# Mutating an antibody Fv against a STAS domain-containing protein

The target is a STAS domain-containing protein from Acetobacteraceae, possibly a single domain of it.

Target sequence: MAEAVQGGSPLISLPQRLDTSAAAELKALLLEETGAAEGAVPLLDASEVDYVGGLCLQLLLASGLKVGPCSEKAAEAFALFGVQQQLLEAMDEKESRHDG

Starting Fv: VH: QVQLTESGPGLVAPSQSLSITCTVSGFLLSLYSMHWVRQPPGKGLEWLVVIKYDDDKYYNSALKSRLSISKDNSKSQVFLKMNSLQTDDTAMYYCARRKVFDYWGQGTTLTVSS VL: DIELTQSPATLSVTPGDSVSLSCRASQSIDDDLHWYQQKSHESPRLLIKYVEYRMSGIPSRFSGSGSGTDFTLSINSVETEDFGMYFCQQTYSSPTTFGGGTKLEIK

Folding the sequences together gives this model.
Amino acid sequence: MAEAVQGGSPLISLPQRLDTSAAAELKALLLEETGAAEGAVPLLDASEVDYVGGLCLQLLLASGLKVGPCSEKAAEAFALFGVQQQLLEAMDEKESRHDG
Amino acid sequence: QVQLTESGPGLVAPSQSLSITCTVSGFLLSLYSMHWVRQPPGKGLEWLVVIKYDDDKYYNSALKSRLSISKDNSKSQVFLKMNSLQTDDTAMYYCARRKVFDYWGQGTTLTVSS
Amino acid sequence: DIELTQSPATLSVTPGDSVSLSCRASQSIDDDLHWYQQKSHESPRLLIKYVEYRMSGIPSRFSGSGSGTDFTLSINSVETEDFGMYFCQQTYSSPTTFGGGTKLEIK
Repeated sequence: MAEAVQGGSPLISLPQRLDTSAAAELKALLLEETGAAEGAVPLLDASEVDYVGGLCLQLLLASGLKVGPCSEKAAEAFALFGVQQQLLEAMDEKESRHDG
Repeated sequence: QVQLTESGPGLVAPSQSLSITCTVSGFLLSLYSMHWVRQPPGKGLEWLVVIKYDDDKYYNSALKSRLSISKDNSKSQVFLKMNSLQTDDTAMYYCARRKVFDYWGQGTTLTVSS
Repeated sequence: DIELTQSPATLSVTPGDSVSLSCRASQSIDDDLHWYQQKSHESPRLLIKYVEYRMSGIPSRFSGSGSGTDFTLSINSVETEDFGMYFCQQTYSSPTTFGGGTKLEIK
């Protein structure tokens, strides 16, 4: 795969705790990154997320963005809320590397 | 803008204790983990300790008996203490944000010398 | 602890050359491998996280590849500002550890 060396999608790094107190920062972050997009659609980086509250979940869903790297805790939260299809979208077997 | 700034004593005698402070701005300590990492002169990086947003703490096991970490979210400060200093603790000490360190302070030099 | 071995220890190159820096892990670390640059008298700067994701503001001449135990940072057409130290970091298991570094220096 000629492939893997082309660089991945831009990432929007999420706060590690996405509770109600994070909502203002998250909204600002999503608006800034969406307005600055210039080519590839960015992915959300949830790799260090340990908690997802309902308000922040709604902000993520409203962004229309998909999650790239994802922690087990974030993935469990998305599954618990029944939104993994909207956010995690099935990926190829090589997902973690451009996925490969 | 995200900024991290370390401050510490500079020079300390062997067997004494190090106390350094990381002051942050541009984000809330209640939402991010903060780490301490050190770098001896001319050498690589060594992770020391993390304090998570919820105050959980994890230590490099090789140094755990000598380290403590705490924070004050309202003052945006993280505190590192290391006891029983020896000359091989001489290093630059950095605070850094997240597990994959997206922001670093400028570092503060500790020299342990008799 | 997971050891990361970086090679070569030093790369001496002329601006315009393309280079590859290697990081090898003592066990599989999936894609939990990240790259930092540290210029003289500066703090480390995160370049690439999770093998291939370039941080905002990092020039496209930097790219990463690999998986499992073998990872590469590539710099296509080195520029004068690229000279310095490069470190890899694993976050697969605690404690997070760093490689010993590769010094990129002018020939």

The site is largely loops, including Leu14 to Arg17, and carries the acidic Glu25, Asp45, Glu48 and Asp50. Binder residues are marked HC (heavy chain) or LC (light chain) and numbered sequentially along each; unmarked residues are the target's. All structures and outcomes are computed, and none has been checked by experiment.

## Mutant 1

HC p.Leu31Pro accompanies LC p.Glu52Lys. The leucine rests against Arg17 and Ala22 and pairs its backbone with Gln16 and Arg17; the glutamate grazes Gly7. The mutant ranks far worse than the start and has no reliable pose. Proline, lacking an amide hydrogen, may disrupt the backbone pairing.

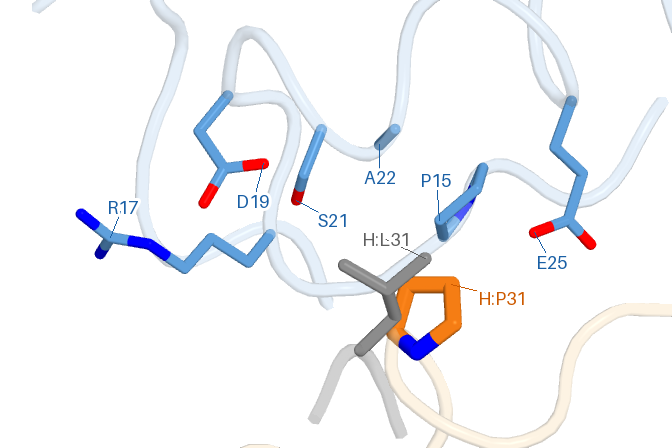
HC p.Leu31Pro near Arg17 and Ala22, with the old side chain gray, the new orange and target residues blue. Only one of the repeated predictions is pictured each time, with dashes for its possible hydrogen bonds; the text goes by what most predictions agree on, which may be fewer bonds.

## Mutant 2

HC p.Tyr32Lys, HC p.Tyr53Phe and LC p.Tyr53Met replace tyrosines that respectively hydrogen-bond to Glu25, hydrogen-bond to Asp50, and cover Leu11 and Pro69. Computed binding goes down sharply. Without a dependable pose, the loss cannot be assigned to any one tyrosine.

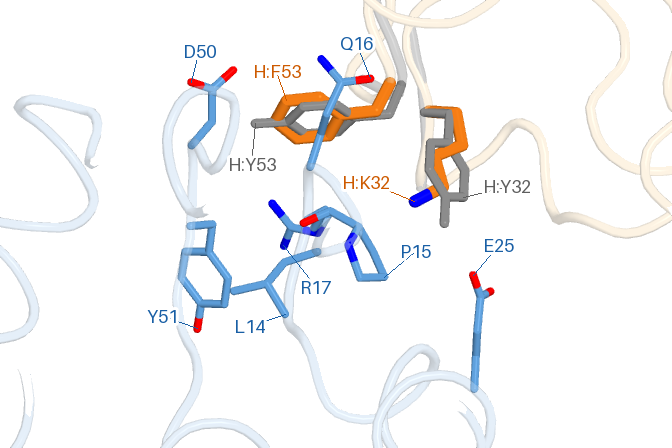
HC p.Tyr32Lys and p.Tyr53Phe, overlaid on the earlier pose, near Glu25 and Asp50.

## Mutant 3

HC p.Leu28Ser joins LC p.Glu52Lys and LC p.Ser94Arg. Of the old residues, only the glutamate reaches the target, brushing Gly7. The mutant outperforms the start in silico and becomes the running best.

HC Ser28 hydrogen-bonds to Glu25, which trades contact with HC Tyr32 for HC Leu31. LC Lys52 skims Gln6, and LC Arg94 finds no lasting partner. The new bond may help, as may positive charge facing an acidic target.

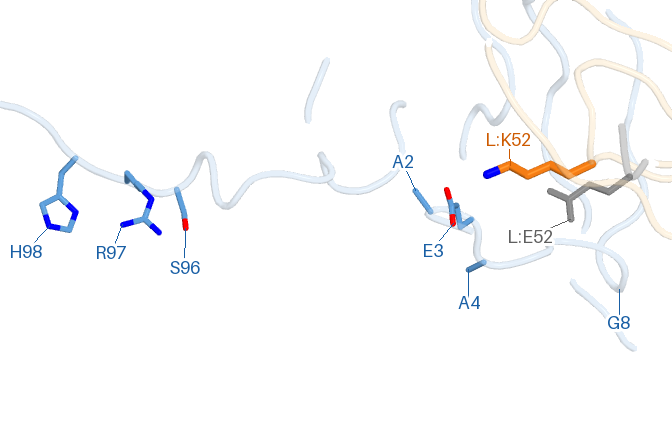
LC p.Glu52Lys with Glu3, Ala4 and Gly8.

## Mutant 4

HC p.Lys52Arg alters a salt-bridge partner of Asp50, and LC p.Arg54His a residue lying against Gly7. Computed binding is essentially unchanged, so neither is kept. The bridge persists, LC His54 bonds to the backbone of Gly7, Ser9 and Leu11, and HC Arg98 pairs with Asp45. HC Leu31 loses its backbone bond to Arg17, perhaps offsetting these gains.

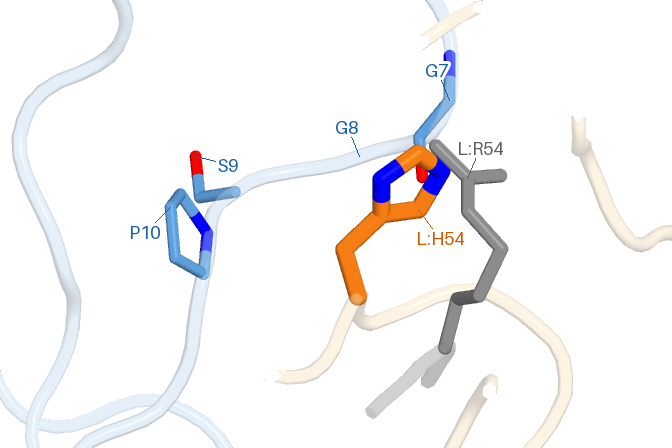
LC p.Arg54His beside Gly7 to Pro10.

## Mutant 5

HC p.Ser28Val and HC p.Ser33Lys remove hydroxyls bonded to Glu25 and Gln16, respectively. The pair is computed to be strongly unfavorable, and no convincing complex emerges. Valine cannot replace the hydroxyl, and lysine may crowd Gln16.

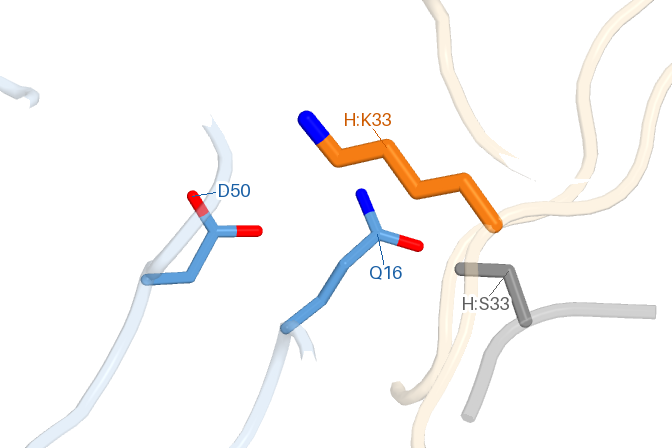
HC p.Ser33Lys near Gln16 and Asp50.

## Mutant 6

HC p.Ser33Ala and HC p.Tyr53Phe delete hydroxyls bonded to Gln16 and Asp50, while LC p.Arg54Leu changes a neighbor of Gly7. The mutant ranks far worse. Both hydroxyl bonds vanish, as does the bond from HC Ser28 to Glu25, and LC Leu54 makes only glancing contacts. The ring still packs, suggesting that shape alone cannot replace these polar interactions.

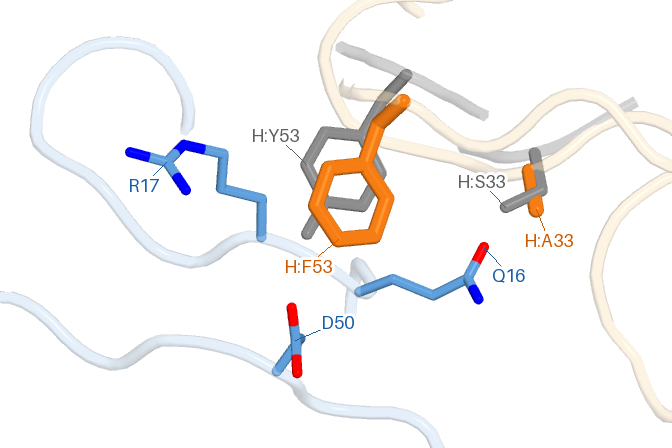
HC p.Tyr53Phe and p.Ser33Ala with Gln16, Arg17 and Asp50.

## Mutant 7

HC p.Arg98Lys comes with LC p.Asp31Glu. The arginine touches Ser13, bonds to the Leu14 backbone and forms a salt bridge with Glu48; the aspartate has no stable contact. Computed binding goes up, and both mutations are carried forward.

In a shifted pose, HC Lys98 keeps the Leu14 bond, lies along Gln16 and Glu48, and joins HC Asp102 in bonding to Ser13. LC Glu31 stays unengaged, while LC Lys49 and LC Tyr50 lose hydrogen bonds. The slimmer lysine may fit this spot better.

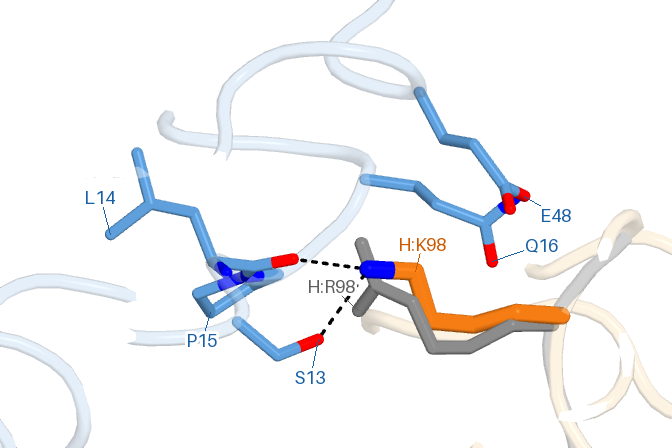
HC p.Arg98Lys among Ser13, Leu14, Gln16 and Glu48.

## Mutant 8

HC p.Phe27Trp enlarges a ring that grazes Glu25, and HC p.Tyr32Met removes one seated on Leu14 and Pro15. Together they are predicted to diminish binding greatly. The pose moves: tryptophan reaches Pro15 and Leu29, methionine merely brushes Gln16, and HC Ser28 loses its Glu25 bond. The new packing apparently cannot make up for the old.

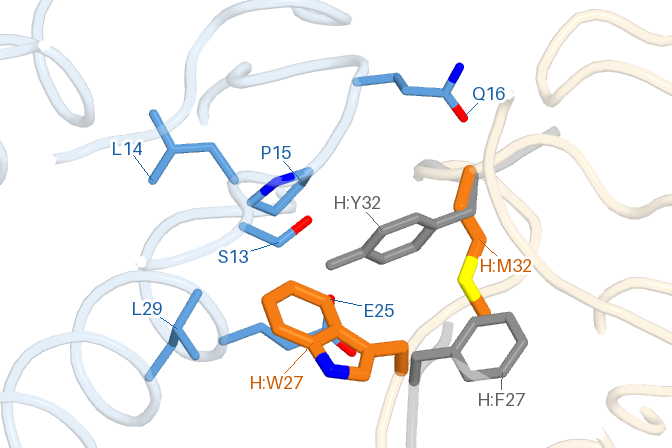
HC p.Tyr32Met and p.Phe27Trp near Leu14, Pro15 and Leu29.

## Mutant 9

HC p.Phe27Arg and HC p.Tyr32Phe change the same rings, by Glu25 and on Leu14 and Pro15. This mutant underperforms badly in silico and cannot be placed reliably. Keeping an aromatic ring at HC 32 is not enough in this combination.

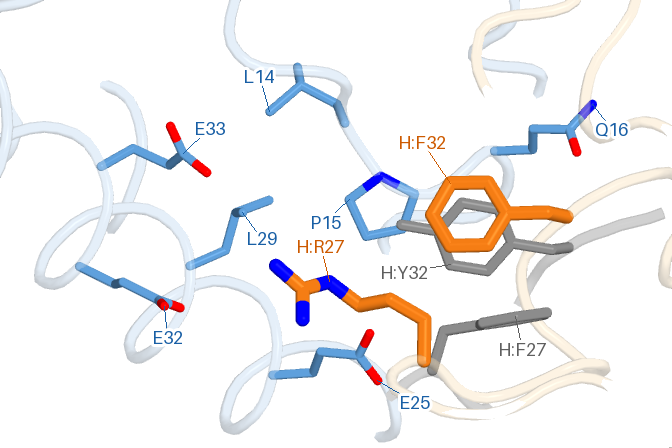
HC p.Tyr32Phe and p.Phe27Arg near Pro15 and Glu25.

## Mutant 10

HC p.Leu31Phe, HC p.Tyr53Arg and LC p.Arg54Phe come together. The leucine nestles among Pro15, Ala22 and Glu25, the tyrosine covers Gln16, Arg17 and Asp50, and the arginine skims Val5. Computed binding goes down steeply, leaving no trustworthy pose. Phenylalanine may fit poorly at HC 31, and Arg17 may repel the incoming arginine.

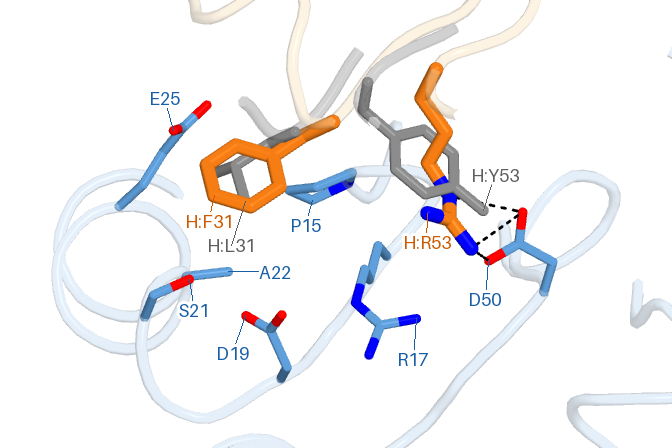
HC p.Leu31Phe and p.Tyr53Arg with Arg17, Ala22 and Asp50.

## Mutant 11

HC p.Tyr32Arg replaces the ring on Leu14 and Pro15, and HC p.Ser33Tyr a residue whose backbone bonds to Gln16. The mutant ranks worse. In a shifted pose, arginine forms a salt bridge with Glu25 and tyrosine bonds to Asp50. These gains do not explain the decline, though lost Leu14 packing might contribute.

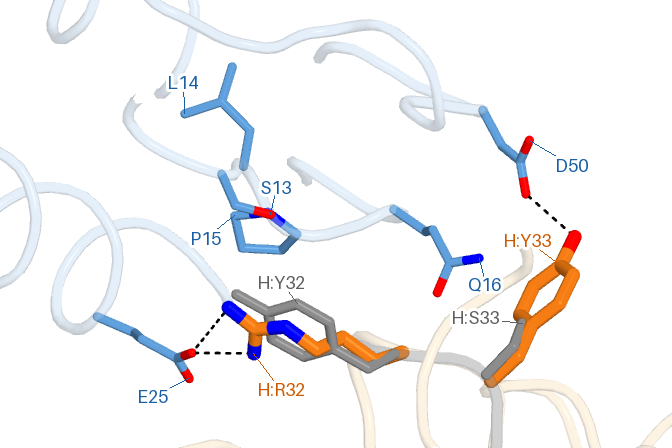
HC p.Tyr32Arg and p.Ser33Tyr with Gln16, Glu25 and Asp50.

## Mutant 12

HC p.Leu31Glu and HC p.Tyr32Phe alter neighbors that both touch Pro15, the leucine also meeting Ala22 and Glu25. The combination is computed to be highly unfavorable. No credible pose results; repulsion between the new carboxylate and Glu25 is a plausible cause.

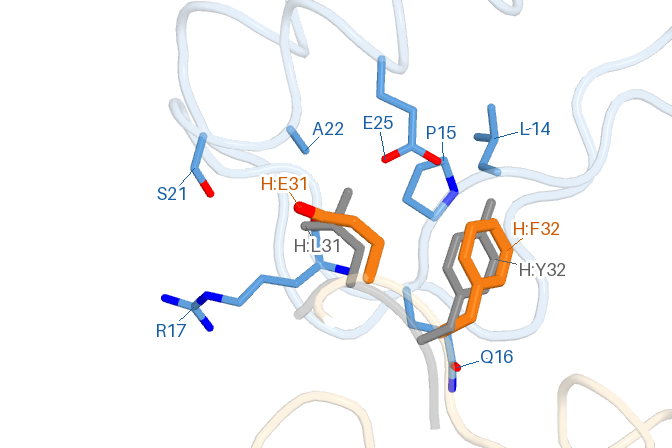
HC p.Leu31Glu and p.Tyr32Phe near Pro15, Ala22 and Glu25.

## Mutant 13

HC p.Tyr58Ser changes a residue without lasting contacts, and LC p.Arg54His one that just reaches Val5. The pair is predicted to boost binding and enters the running best.

The pose adjusts, with LC His54 against Gly7 and pairing backbones with Leu11. LC Tyr50 gains Pro69, LC Tyr53 gains Leu43 and Gly68, and HC Ser58 remains unengaged. Closer LC packing may explain the gain, but the same histidine brings no net benefit in mutant 4, so context or the partner mutation probably matters.

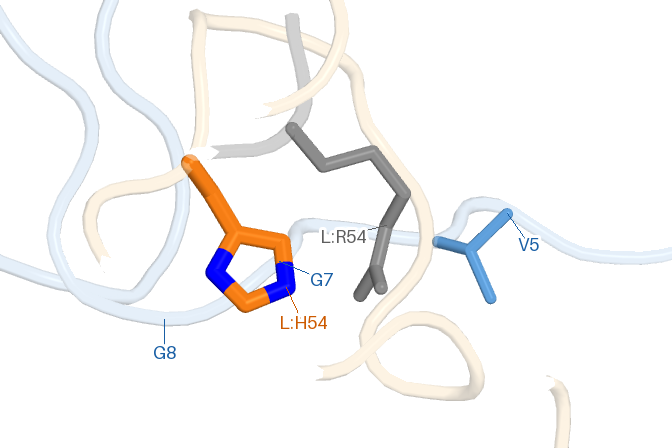
LC p.Arg54His beside Val5, Gly7 and Gly8.

## Mutant 14

HC p.Ser33Leu and HC p.Lys98Gly replace the serine bonded to Gln16 and the lysine bonded to Ser13 and Leu14. The mutant ranks far worse. Those side-chain bonds disappear, along with the bond from HC Asp102 to Ser13, which probably loosens the central polar network.

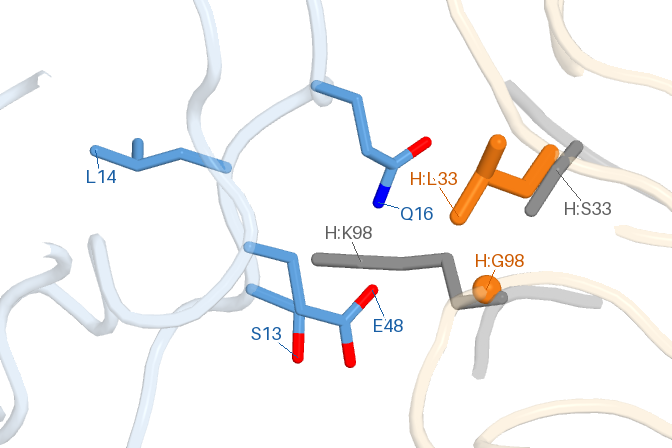
HC p.Lys98Gly and p.Ser33Leu with Ser13, Leu14 and Gln16.

## Mutant 15

HC p.Lys99Ile changes a residue touching Glu48 and Gly100, and HC p.Asp102Tyr one bonded to Ser13. Computed binding goes down markedly. The pose shifts; isoleucine retains the Glu48 contacts, but tyrosine finds no stable partner. Losing the Ser13 bond, or the positive charge near Glu48, could be responsible.

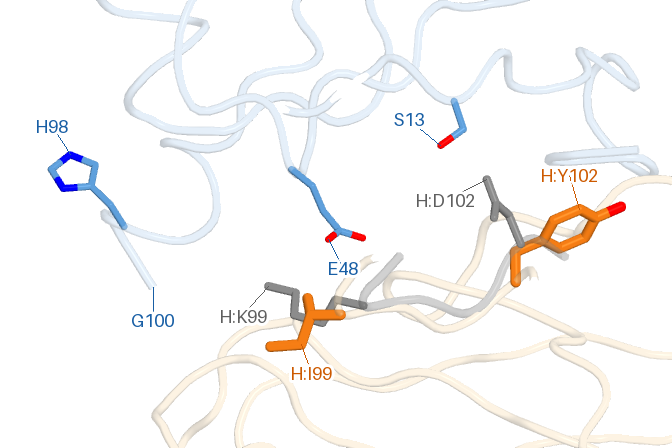
HC p.Lys99Ile and p.Asp102Tyr near Ser13 and Glu48.

## Mutant 16

HC p.Leu31His replaces the leucine among Pro15, Ala22 and Glu25, while LC p.Tyr50Gly removes a ring touching Ser47, Pro69 and Arg97. The mutant outperforms the running best in silico and replaces it.

HC His31 hydrogen-bonds to Ser21 and Glu25 and pairs backbones with Arg17 as well as Gln16, though HC Ser28 loses its Glu25 bond. LC Gly50 makes no persistent contact, but LC Lys49 now bonds to Ser47. Histidine probably suits this polar helix surface, although neither mutation is tested alone.

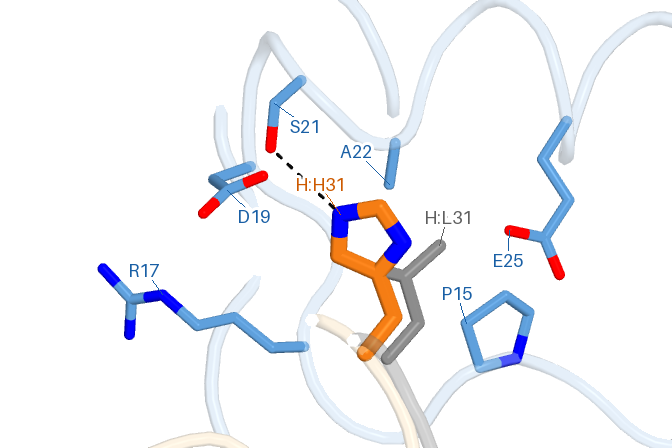
HC p.Leu31His with Ser21, Ala22 and Glu25.

## Mutant 17

HC p.Lys98Val replaces the lysine bonded to Ser13 and Leu14; LC p.Tyr92Leu alters a residue with no regular target contact. They are predicted to diminish binding severely. Valine touches only Glu48, the leucine stays unengaged, and HC His31 loses its Arg17 bond. The missing amine is the likelier cause.

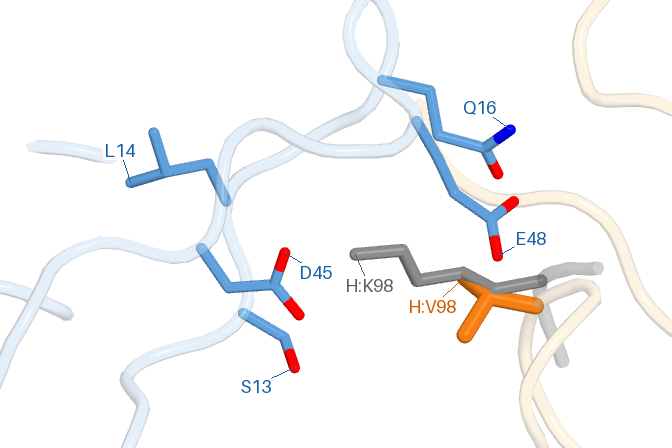
HC p.Lys98Val near Ser13, Leu14 and Glu48.

## Mutant 18

HC p.Ser33Arg and HC p.Lys98Ala change the partners of Gln16, Ser13 and Leu14, alongside LC p.Asp32Asn at an unengaged position. The mutant ranks far worse and yields no reliable pose, consistent with the other losses of HC Lys98.

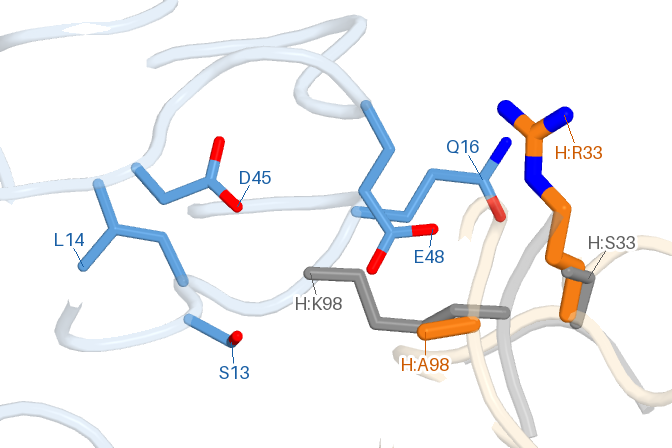
HC p.Lys98Ala and p.Ser33Arg with Ser13, Gln16 and Glu48.

## The final design and what the target wants

Mutant 16 is the overall best and ranks far better than the start. It carries HC p.Leu28Ser, p.Leu31His, p.Tyr58Ser and p.Arg98Lys, with LC p.Asp31Glu, p.Tyr50Gly, p.Glu52Lys, p.Arg54His and p.Ser94Arg.

Final Fv: VH: QVQLTESGPGLVAPSQSLSITCTVSGFSLSHYSMHWVRQPPGKGLEWLVVIKYDDDKSYNSALKSRLSISKDNSKSQVFLKMNSLQTDDTAMYYCARKKVFDYWGQGTTLTVSS VL: DIELTQSPATLSVTPGDSVSLSCRASQSIDEDLHWYQQKSHESPRLLIKGVKYHMSGIPSRFSGSGSGTDFTLSINSVETEDFGMYFCQQTYSRPTTFGGGTKLEIK

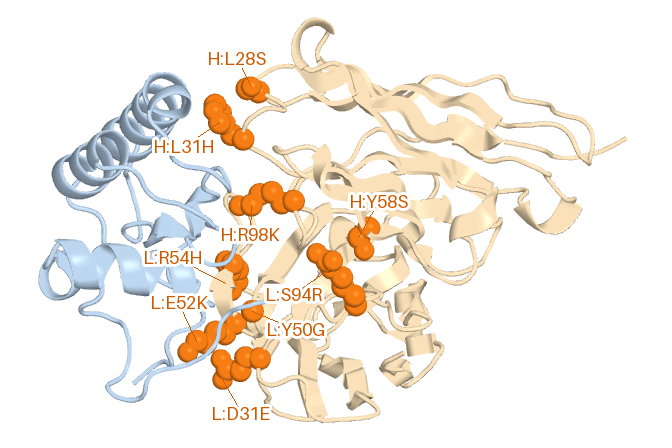
The final complex, with the target pale blue, the binder pale orange and side chains differing from the start as orange spheres.

The predictions favor a hydrogen-bonded grip on Ser13 to Arg17: lysine at HC 98, aspartate at HC 102, a small serine at HC 33, and histidine at HC 31, which also reaches Ser21 and Glu25. Tyrosines at HC 32 and HC 53 supply packing. Among the acids, HC Lys52 meets Asp50, LC Lys49 meets Asp45 and Glu48, and the backbone of HC 99 and HC 100 holds Glu48. LC Tyr53 and LC His54 extend the interface around Leu11.

The predictions disfavor combinations that put short nonpolar residues at HC 98, enlarge HC Ser33, replace HC Tyr32 or HC Tyr53, or place proline, phenylalanine or glutamate at HC 31. Because every mutant combines mutations, these preferences for single positions remain inferences.